Target, the addiction module toxin RelE: MRVEYDPDFLKQLKKLDVRIRNRFKKVIIIFSKDPNNSVLNNHKLKDEWVGYRSIDVTNDYRAIYEEVKVGNETFAYFSAFGTHEELYSSIN

Starting binder, an 89-residue minibinder: LSELERKVIAAVAALNPLRNTLGYARSLIEKGESRKKIQKALRTALKIIKKAEYLVKYVEEHSKDKALVRELKSALKKYKAIYEELKAN

The predicted pose of the binder on its target:
């Protein structure tokens, strides 16, 4: 799976503790080889997040992406990073 | 990837969620939710529309693929029209 990052995603990741950033680096390697690896808990989101997917980075942190097709290629486009509460509390 | 290729990917990525974001705003209106909640959802959609406008303009100015440009502009025009409809209600 090819990956691309929204500039805002990278900006949010840069603000976080280096341990979380390093964990994401490990998770994205797993994701790139097999996005269906069970350790990722990769799943479709619902409601206002319909069309997005979530993967687990830590017990609490999630990376949100969508599949983007351009020509014959598909990219995982990462657009949001945050805790479960940060990503979903304002939606409820 | 070239800069143009990244902008095309980003443009598609911005346009993809607009159906969902505008659909959410429409559902709030249909449910009779508060004006404040509806306005917040519409502000979110507008931010994404503005990002998509910038990206589609970049692609139009740099791409020789006229079919791609037409497809992106058509999608953007559709979502802007839906936004204006929802804002007016």
């Amino acid at each position: 799976m090819r990956v691309e990052y929204d500039p805002d995603f990278l900006k949010q990741l840069k603000k976080l503790d280096v341990r979380i950033r390093n964990r994401f680096k490990k998770v994205i390697i797993i994701f790139s080889k097999d996005p269906n690896n069970s350790v990722l808990n990769n799943h479709k989101l619902k409601d206002e997040w319909v069309g997005y997917r979530s993967i687990d980075v830590t017990n609490d942190y999630r990376a949100i992406y969508e599949e983007v097709k351009v020509g014959n290629e598909t990219f995982a486009y990462f657009s949001a990073f945050g805790t479960h509460e940060e990503l979903y509390s304002s939606i409820n | 990837l070239s800069e143009l290729e990244r902008k095309v990917i980003a443009a598609v990525a911005a346009l993809n969620p607009l159906r969902n974001t505008l659909g959410y705003a429409r559902s709030l209106i249909e449910k009779g939710e508060s004006r404040k909640k509806i306005q917040k959802a519409l502000r979110t959609a507008l931010k994404i529309i503005k990002k998509a406008e910038y990206l589609v303009k970049y692609v139009e100015e740099h791409s020789k693929d006229k079919a791609l440009v037409r497809e992106l502009k058509s999608a953007l025009k559709k979502y802007k029209a839906i936004y204006e409809e929802l804002k007016a209600n």

The site spans target strand residues, including E4, V68, V70, F75 and Y77, and loop residues, including D47 to Y52. The binder's first helix supplies most contacts, while K51 on its second helix pairs with target D6 and D8.

All structures and effects on binding here are computed, not measured. Each step makes swaps in the template, the leading binder at that point.

## Step 1: R6Y

Binder R6, on the first helix, grazes target E4. Claim: the R6Y variant and the template are predicted to bind about equally. True or false?

Prediction: True. The tyrosine rests against target E4 and Y77 and hydrogen-bonds to Y77 and the Y5 backbone. Added contacts need not bring a gain, and R6 stays.

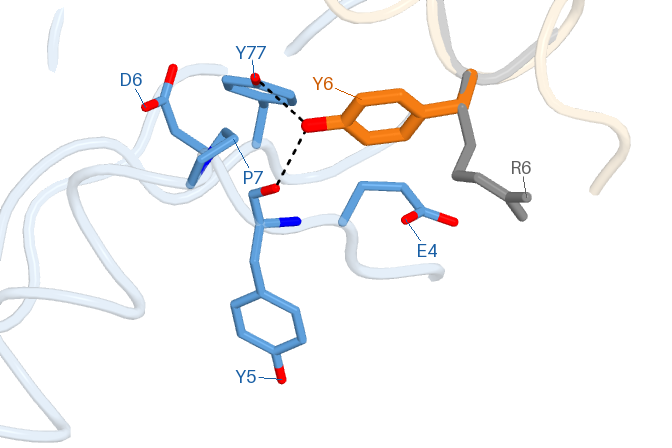
R6Y near target E4, Y5 and Y77, with the old side chain gray, the new one orange and target residues blue. Dashes in these pictures mark polar contacts in a single prediction; the description keeps to bonds found in a majority of the models.

## Step 2: K37E

Binder K37, on the second helix, makes no lasting target contact. Could K37E cost the binder some grip?

Prediction: No, the grip stays much as before. Glutamate also finds no partner, which probably explains why reversing the charge matters little. K37 stays.

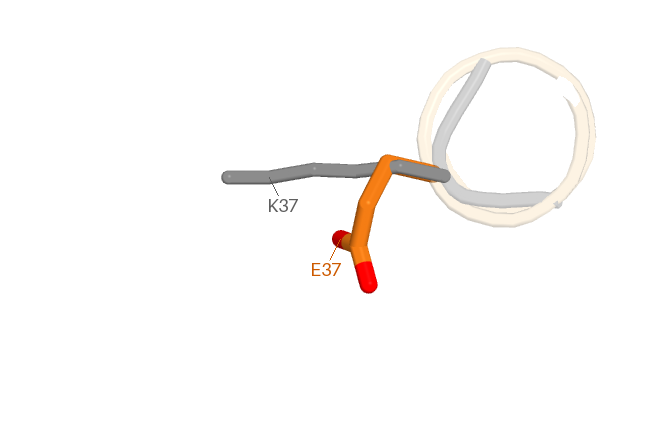
K37E, with the old binder overlaid on the new pose and no target residue close enough to draw.

## Step 3: A10P

Binder A10, within the first helix, brushes target Y77. Would you keep the A10P variant or drop it?

Prediction: Drop it; binding suffers badly. The variant cannot be placed reliably on the target. Proline lacks the backbone hydrogen that a helix needs, so it probably distorts the main binding helix.

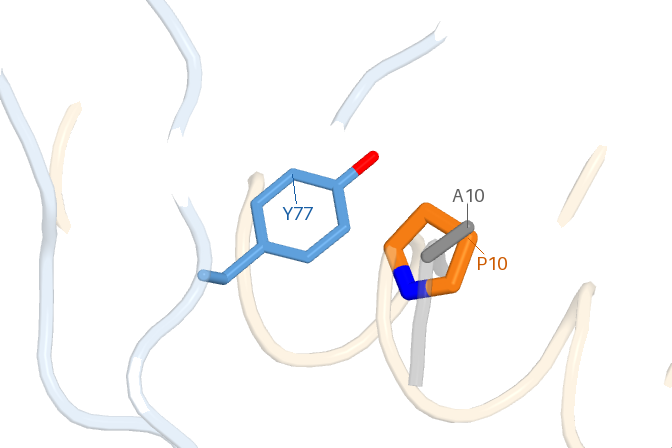
A10P beside target Y77.

## Step 4: T21R

Binder T21 lies on the first helix without a regular target partner. True or false: T21R changes predicted binding very little.

Prediction: False; binding improves. Arginine forms a salt bridge with target E48. Its length and positive charge likely let it engage an acidic loop beyond threonine's reach. R21 joins the template.

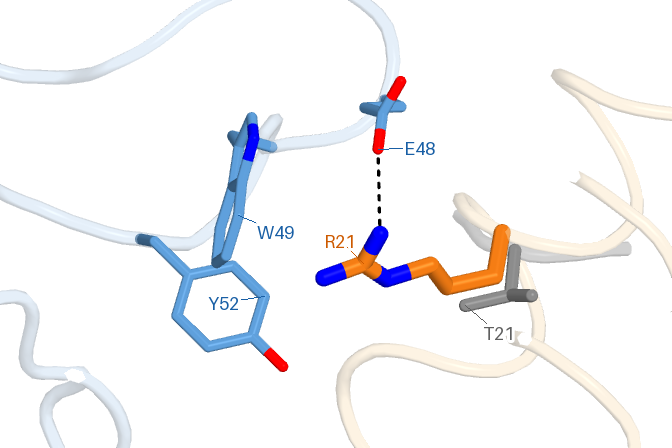
T21R with target E48, W49 and Y52.

## Step 5: R6W, R21H and Y24R

On the binder's first helix, R6 now pairs with target E4 and R21 with E48, while Y24 lies against target D47 and E48. Is it correct to say that combining R6W, R21H and Y24R outperforms the template?

Prediction: Incorrect; it underperforms by a wide margin. W6 meets target P7 and Y77, H21 touches E48, and R24 forms a salt bridge with D47. Losing both earlier salt bridges may outweigh these contacts, though no single swap can be blamed. None is kept.

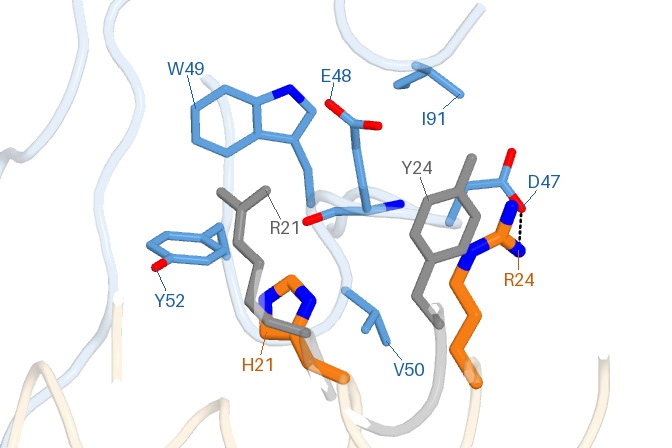
R21H and Y24R near target D47, E48, V50 and Y52.

## Step 6: N20Q

Binder N20, on the first helix, touches target V50 and hydrogen-bonds to its backbone. Explain what N20Q does to predicted binding.

Prediction: It enhances binding. Glutamine keeps the V50 contact without the hydrogen bond. Nearby, binder N16 gains a hydrogen bond to target E66, and binder R21 trades its salt bridge for contact with target Y52. The longer side chain may let the helix settle more favorably. Q20 is carried forward.

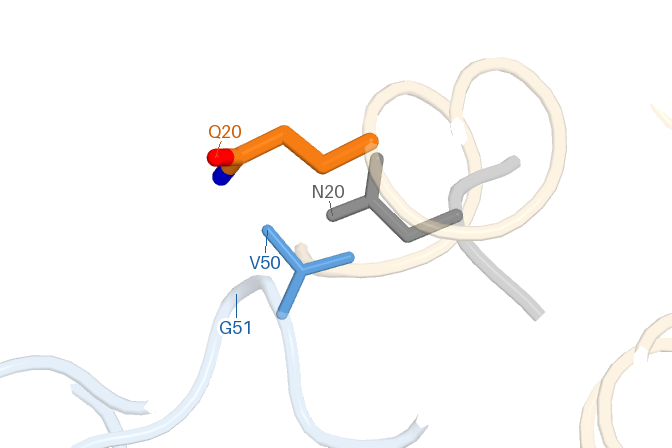
N20Q beside target V50 and G51.

## Step 7: K37R, H62R and A75K

Binder K37 and H62, on the second helix, and A75, on the third, all lack stable target contacts. Claim: a variant with K37R, H62R and A75K is predicted to bind about as well as the template. True or false?

Prediction: True. R37 just reaches target I91, and the other two remain unpaired. Positive charge seems to offer little without an acidic partner. The template stands.

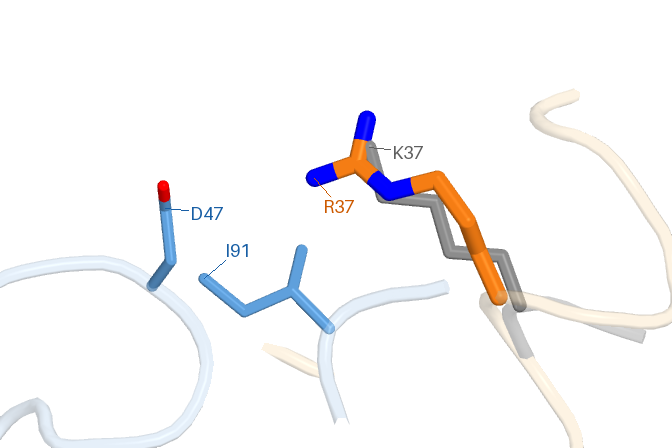
K37R with target D47 and I91.

## Step 8: K37R

Binder K37 still has no consistent hold on the target. Could K37R alone loosen the predicted grip?

Prediction: No, the grip is about the same. Arginine makes no lasting contact either. Lysine stays, and with glutamate also tolerated, this position appears peripheral.

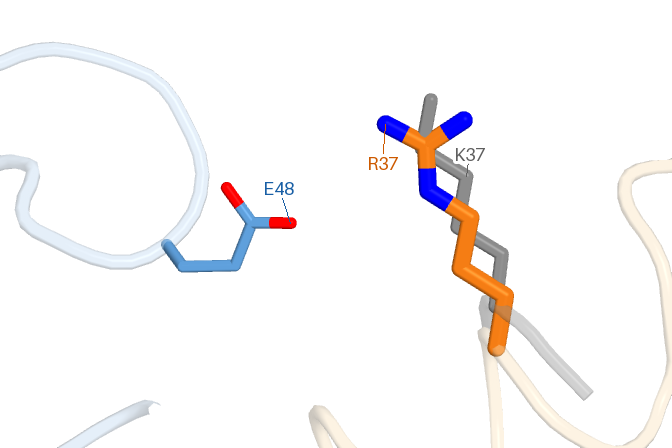
K37R with target E48.

## Step 9: A81K

Binder A81 sits on the third helix, outside the interface. Would you keep A81K or drop it?

Prediction: Either way; binding hardly shifts. The lysine likely faces solvent, since it finds no target partner. The template retains A81.

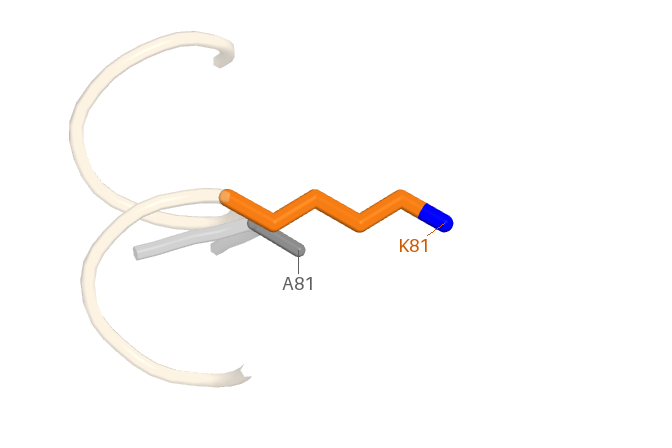
A81K, with no target residue near enough to show.

## Step 10: V12M, A13F and Q20V

Along the binder's first helix, V12 nestles against target V68 and V70, A13 against Y77, and Q20 against V50. True or false: V12M, A13F and Q20V together change predicted binding very little.

Prediction: False; binding deteriorates sharply, and no dependable bound arrangement emerges. Larger side chains at 12 and 13 may crowd a close fit, and valine at 20 may fall short of the loop. These effects cannot be separated, and all three swaps are dropped.

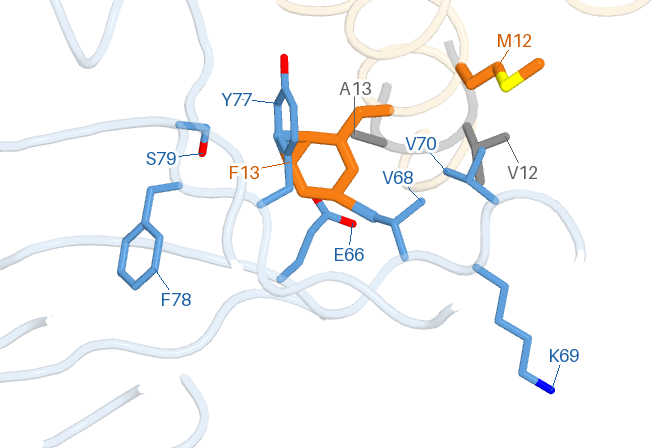
V12M and A13F near target V68, V70 and Y77.

## Step 11: P17A

Binder P17, within the first helix, presses against target G51 and Y52. Is it correct to say that P17A outperforms the template?

Prediction: Correct; it is expected to bind better. Alanine only skims target Y52 and E66, and binder N16 loses its hydrogen bonds to E66 and the E67 backbone, though binder Q20 gains contact with target G51. The contacts hardly explain the gain; removing proline may allow a more regular helix. A17 enters the template.

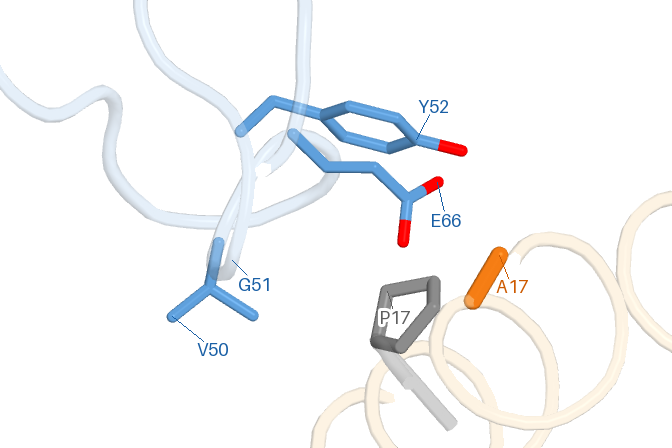
P17A among target V50, G51, Y52 and E66.

## Step 12: S74E

Binder S74, on the third helix, does not engage the target. Explain what S74E does to predicted binding.

Prediction: It leaves binding essentially unchanged. The glutamate is probably too far from the target for its charge to matter. S74 remains.

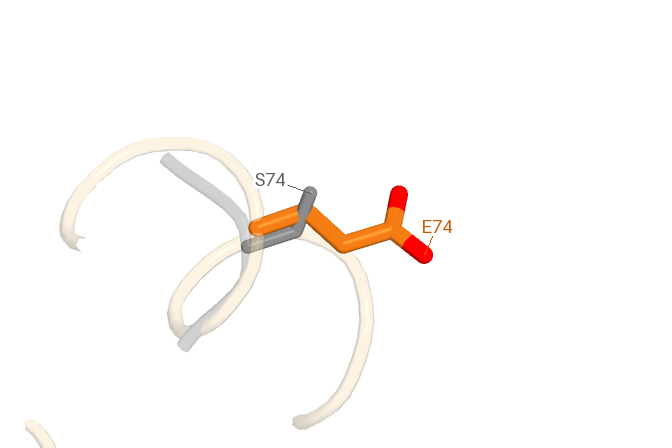
S74E, with no target residue in drawing range.

## Step 13: A10G, A41V and H62R

Binder A10 now rests against target Y77, while A41 and H62, on the second helix, have no regular target partners. Claim: a variant with A10G, A41V and H62R is predicted to bind about as well as the template. True or false?

Prediction: False; the variant binds better. G10 only grazes Y77, and V41 and R62 stay out of contact, so the interface offers no clear explanation. All three swaps are carried forward, with none individually credited.

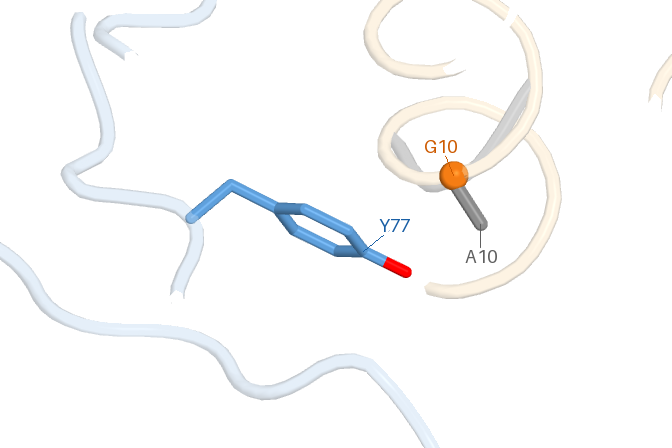
A10G next to target Y77.

## Step 14: G10A, R21T and R70K

Binder G10 brushes target Y77. Binder R21 now hydrogen-bonds to the backbone of target E48 and V50 and lies against V50 and Y52. R70, on the binder's third helix, is outside the interface. Could G10A, R21T and R70K together cost some grip?

Prediction: Yes, the grip loosens greatly. A10 still brushes Y77 and K70 finds no partner, while T21 loses the arginine's hold on the loop. That loss is the likeliest cause, although this step cannot isolate it. The template stands.

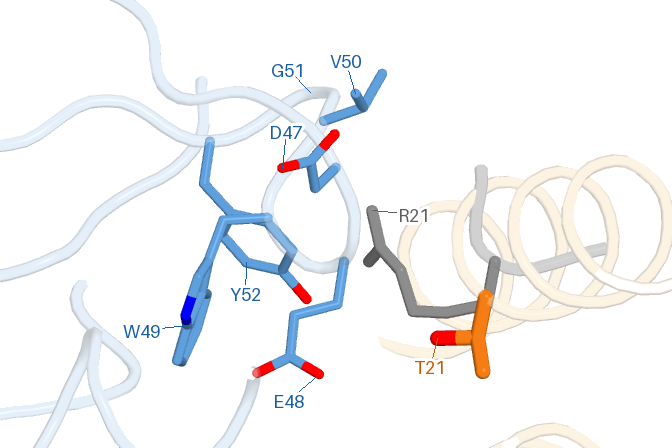
R21T beside the target loop from D47 to Y52.

## Step 15: I9S, Y24F and K40L

Binder I9 fits against target V68, F75 and Y77, and binder Y24 against D47 and E48. K40, on the binder's second helix, has no lasting partner. Would you keep or drop the combination of I9S, Y24F and K40L?

Prediction: Drop it; binding suffers heavily, and the complex cannot be modelled with confidence. Small, polar serine plausibly leaves a hydrophobic patch uncovered, but losing the tyrosine hydroxyl or the lysine could also contribute.

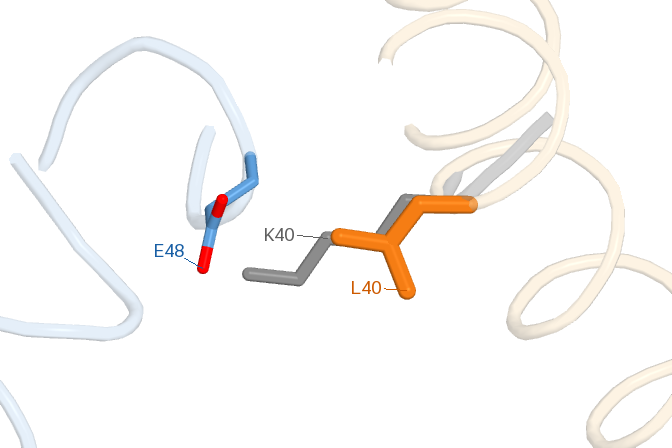
K40L with target E48, the variant overlaid on the earlier design's pose.

## Step 16: G10A

Binder G10 makes only light contact with target Y77. True or false: G10A alone changes predicted binding very little.

Prediction: True. Alanine sits more fully against Y77, but either small residue seems to fit. Glycine alone is therefore unlikely to explain the gain in step 13. The template keeps G10.

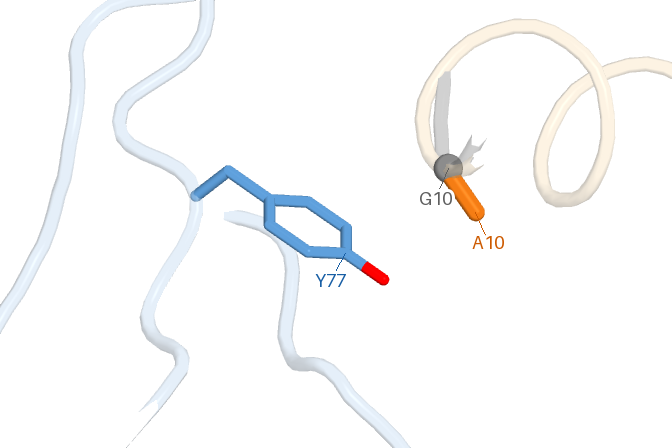
G10A beside target Y77.

## Step 17: Y24H

Binder Y24 lays its ring against target D47 and E48. Is it correct to say that Y24H outperforms the template?

Prediction: Incorrect; it underperforms. Histidine touches the same two residues, and binder L1 gains contact with target F75, so the contacts do not account for the decline. The smaller ring may cover the loop less well. Y24 stays.

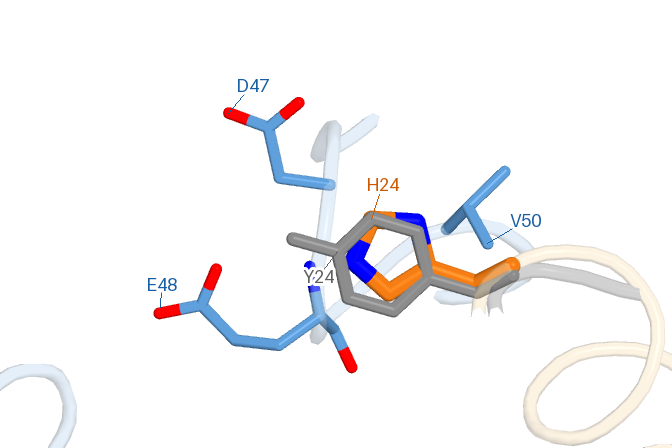
Y24H near target D47, E48 and V50.

## Step 18: V12T

Binder V12 sits against target V68 and V70. Explain what V12T does to predicted binding.

Prediction: It leaves binding about level. T12 keeps only target V68, binder I9 loses its contact with V68, and binder L1 picks up target F75. Threonine's valine-like size and branching may preserve enough of the fit. V12 is retained.

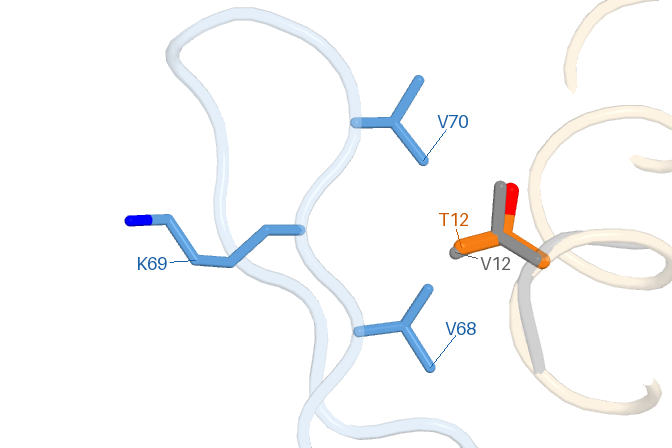
V12T facing target V68, K69 and V70.

## Step 19: R21T

Binder R21 holds the backbone of target E48 and V50 and leans on V50 and Y52. Claim: the R21T variant and the template are predicted to bind about equally. True or false?

Prediction: False; the variant binds far worse. Threonine makes no lasting target contact, and binder V12 loses target V70, though binder L1 gains F75. This swap alone is enough for a decline like that in step 14, probably because a short side chain cannot reach the loop. R21 stays.

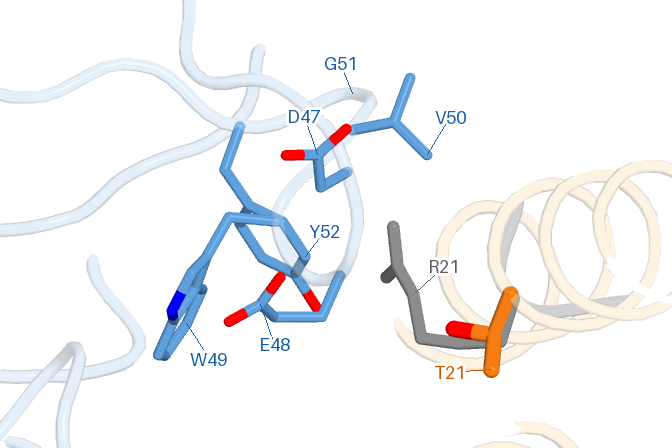
R21T with target E48, V50 and Y52.

## What this target wants

The best design overall is the template from step 13: LSELERKVIGAVAALNALRQRLGYARSLIEKGESRKKIQKVLRTALKIIKKAEYLVKYVEERSKDKALVRELKSALKKYKAIYEELKAN

It carries A10G, P17A, N20Q, T21R, A41V and H62R. Its interface is modelled with confidence, and it is predicted to bind far better than the starting binder.

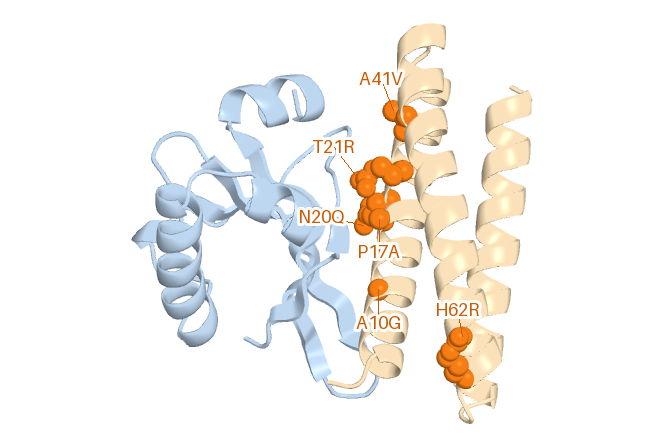
The final complex, with the target pale blue, the binder pale orange and side chains that differ from the start as orange spheres.

The predictions favor a first helix that spans the target's hydrophobic strand surface and its D47 to Y52 loop. At the loop, the clearest preference is for binder R21, long enough to hydrogen-bond to the target backbone. They also favor glutamine over asparagine at binder position 20, alanine over proline at 17, and tyrosine over histidine at 24.

On the strands, compact hydrophobic binder residues V8, I9, V12 and A13 cover target V68, V70, F75 and Y77. Position 12 tolerates threonine, and position 10 accepts glycine or alanine. Binder R6 pairs with target E4, though tyrosine does about as well, and binder K51 pairs with target D6 and D8, a contact no swap tests.

The predictions argue against proline at 10 or 17 and a short side chain at 21. Extra bulk at 12 and 13 and serine at 9 are also suspect, though tested only in combinations. Changing the charge at outlying binder positions 37, 74 and 81 is expected to do little.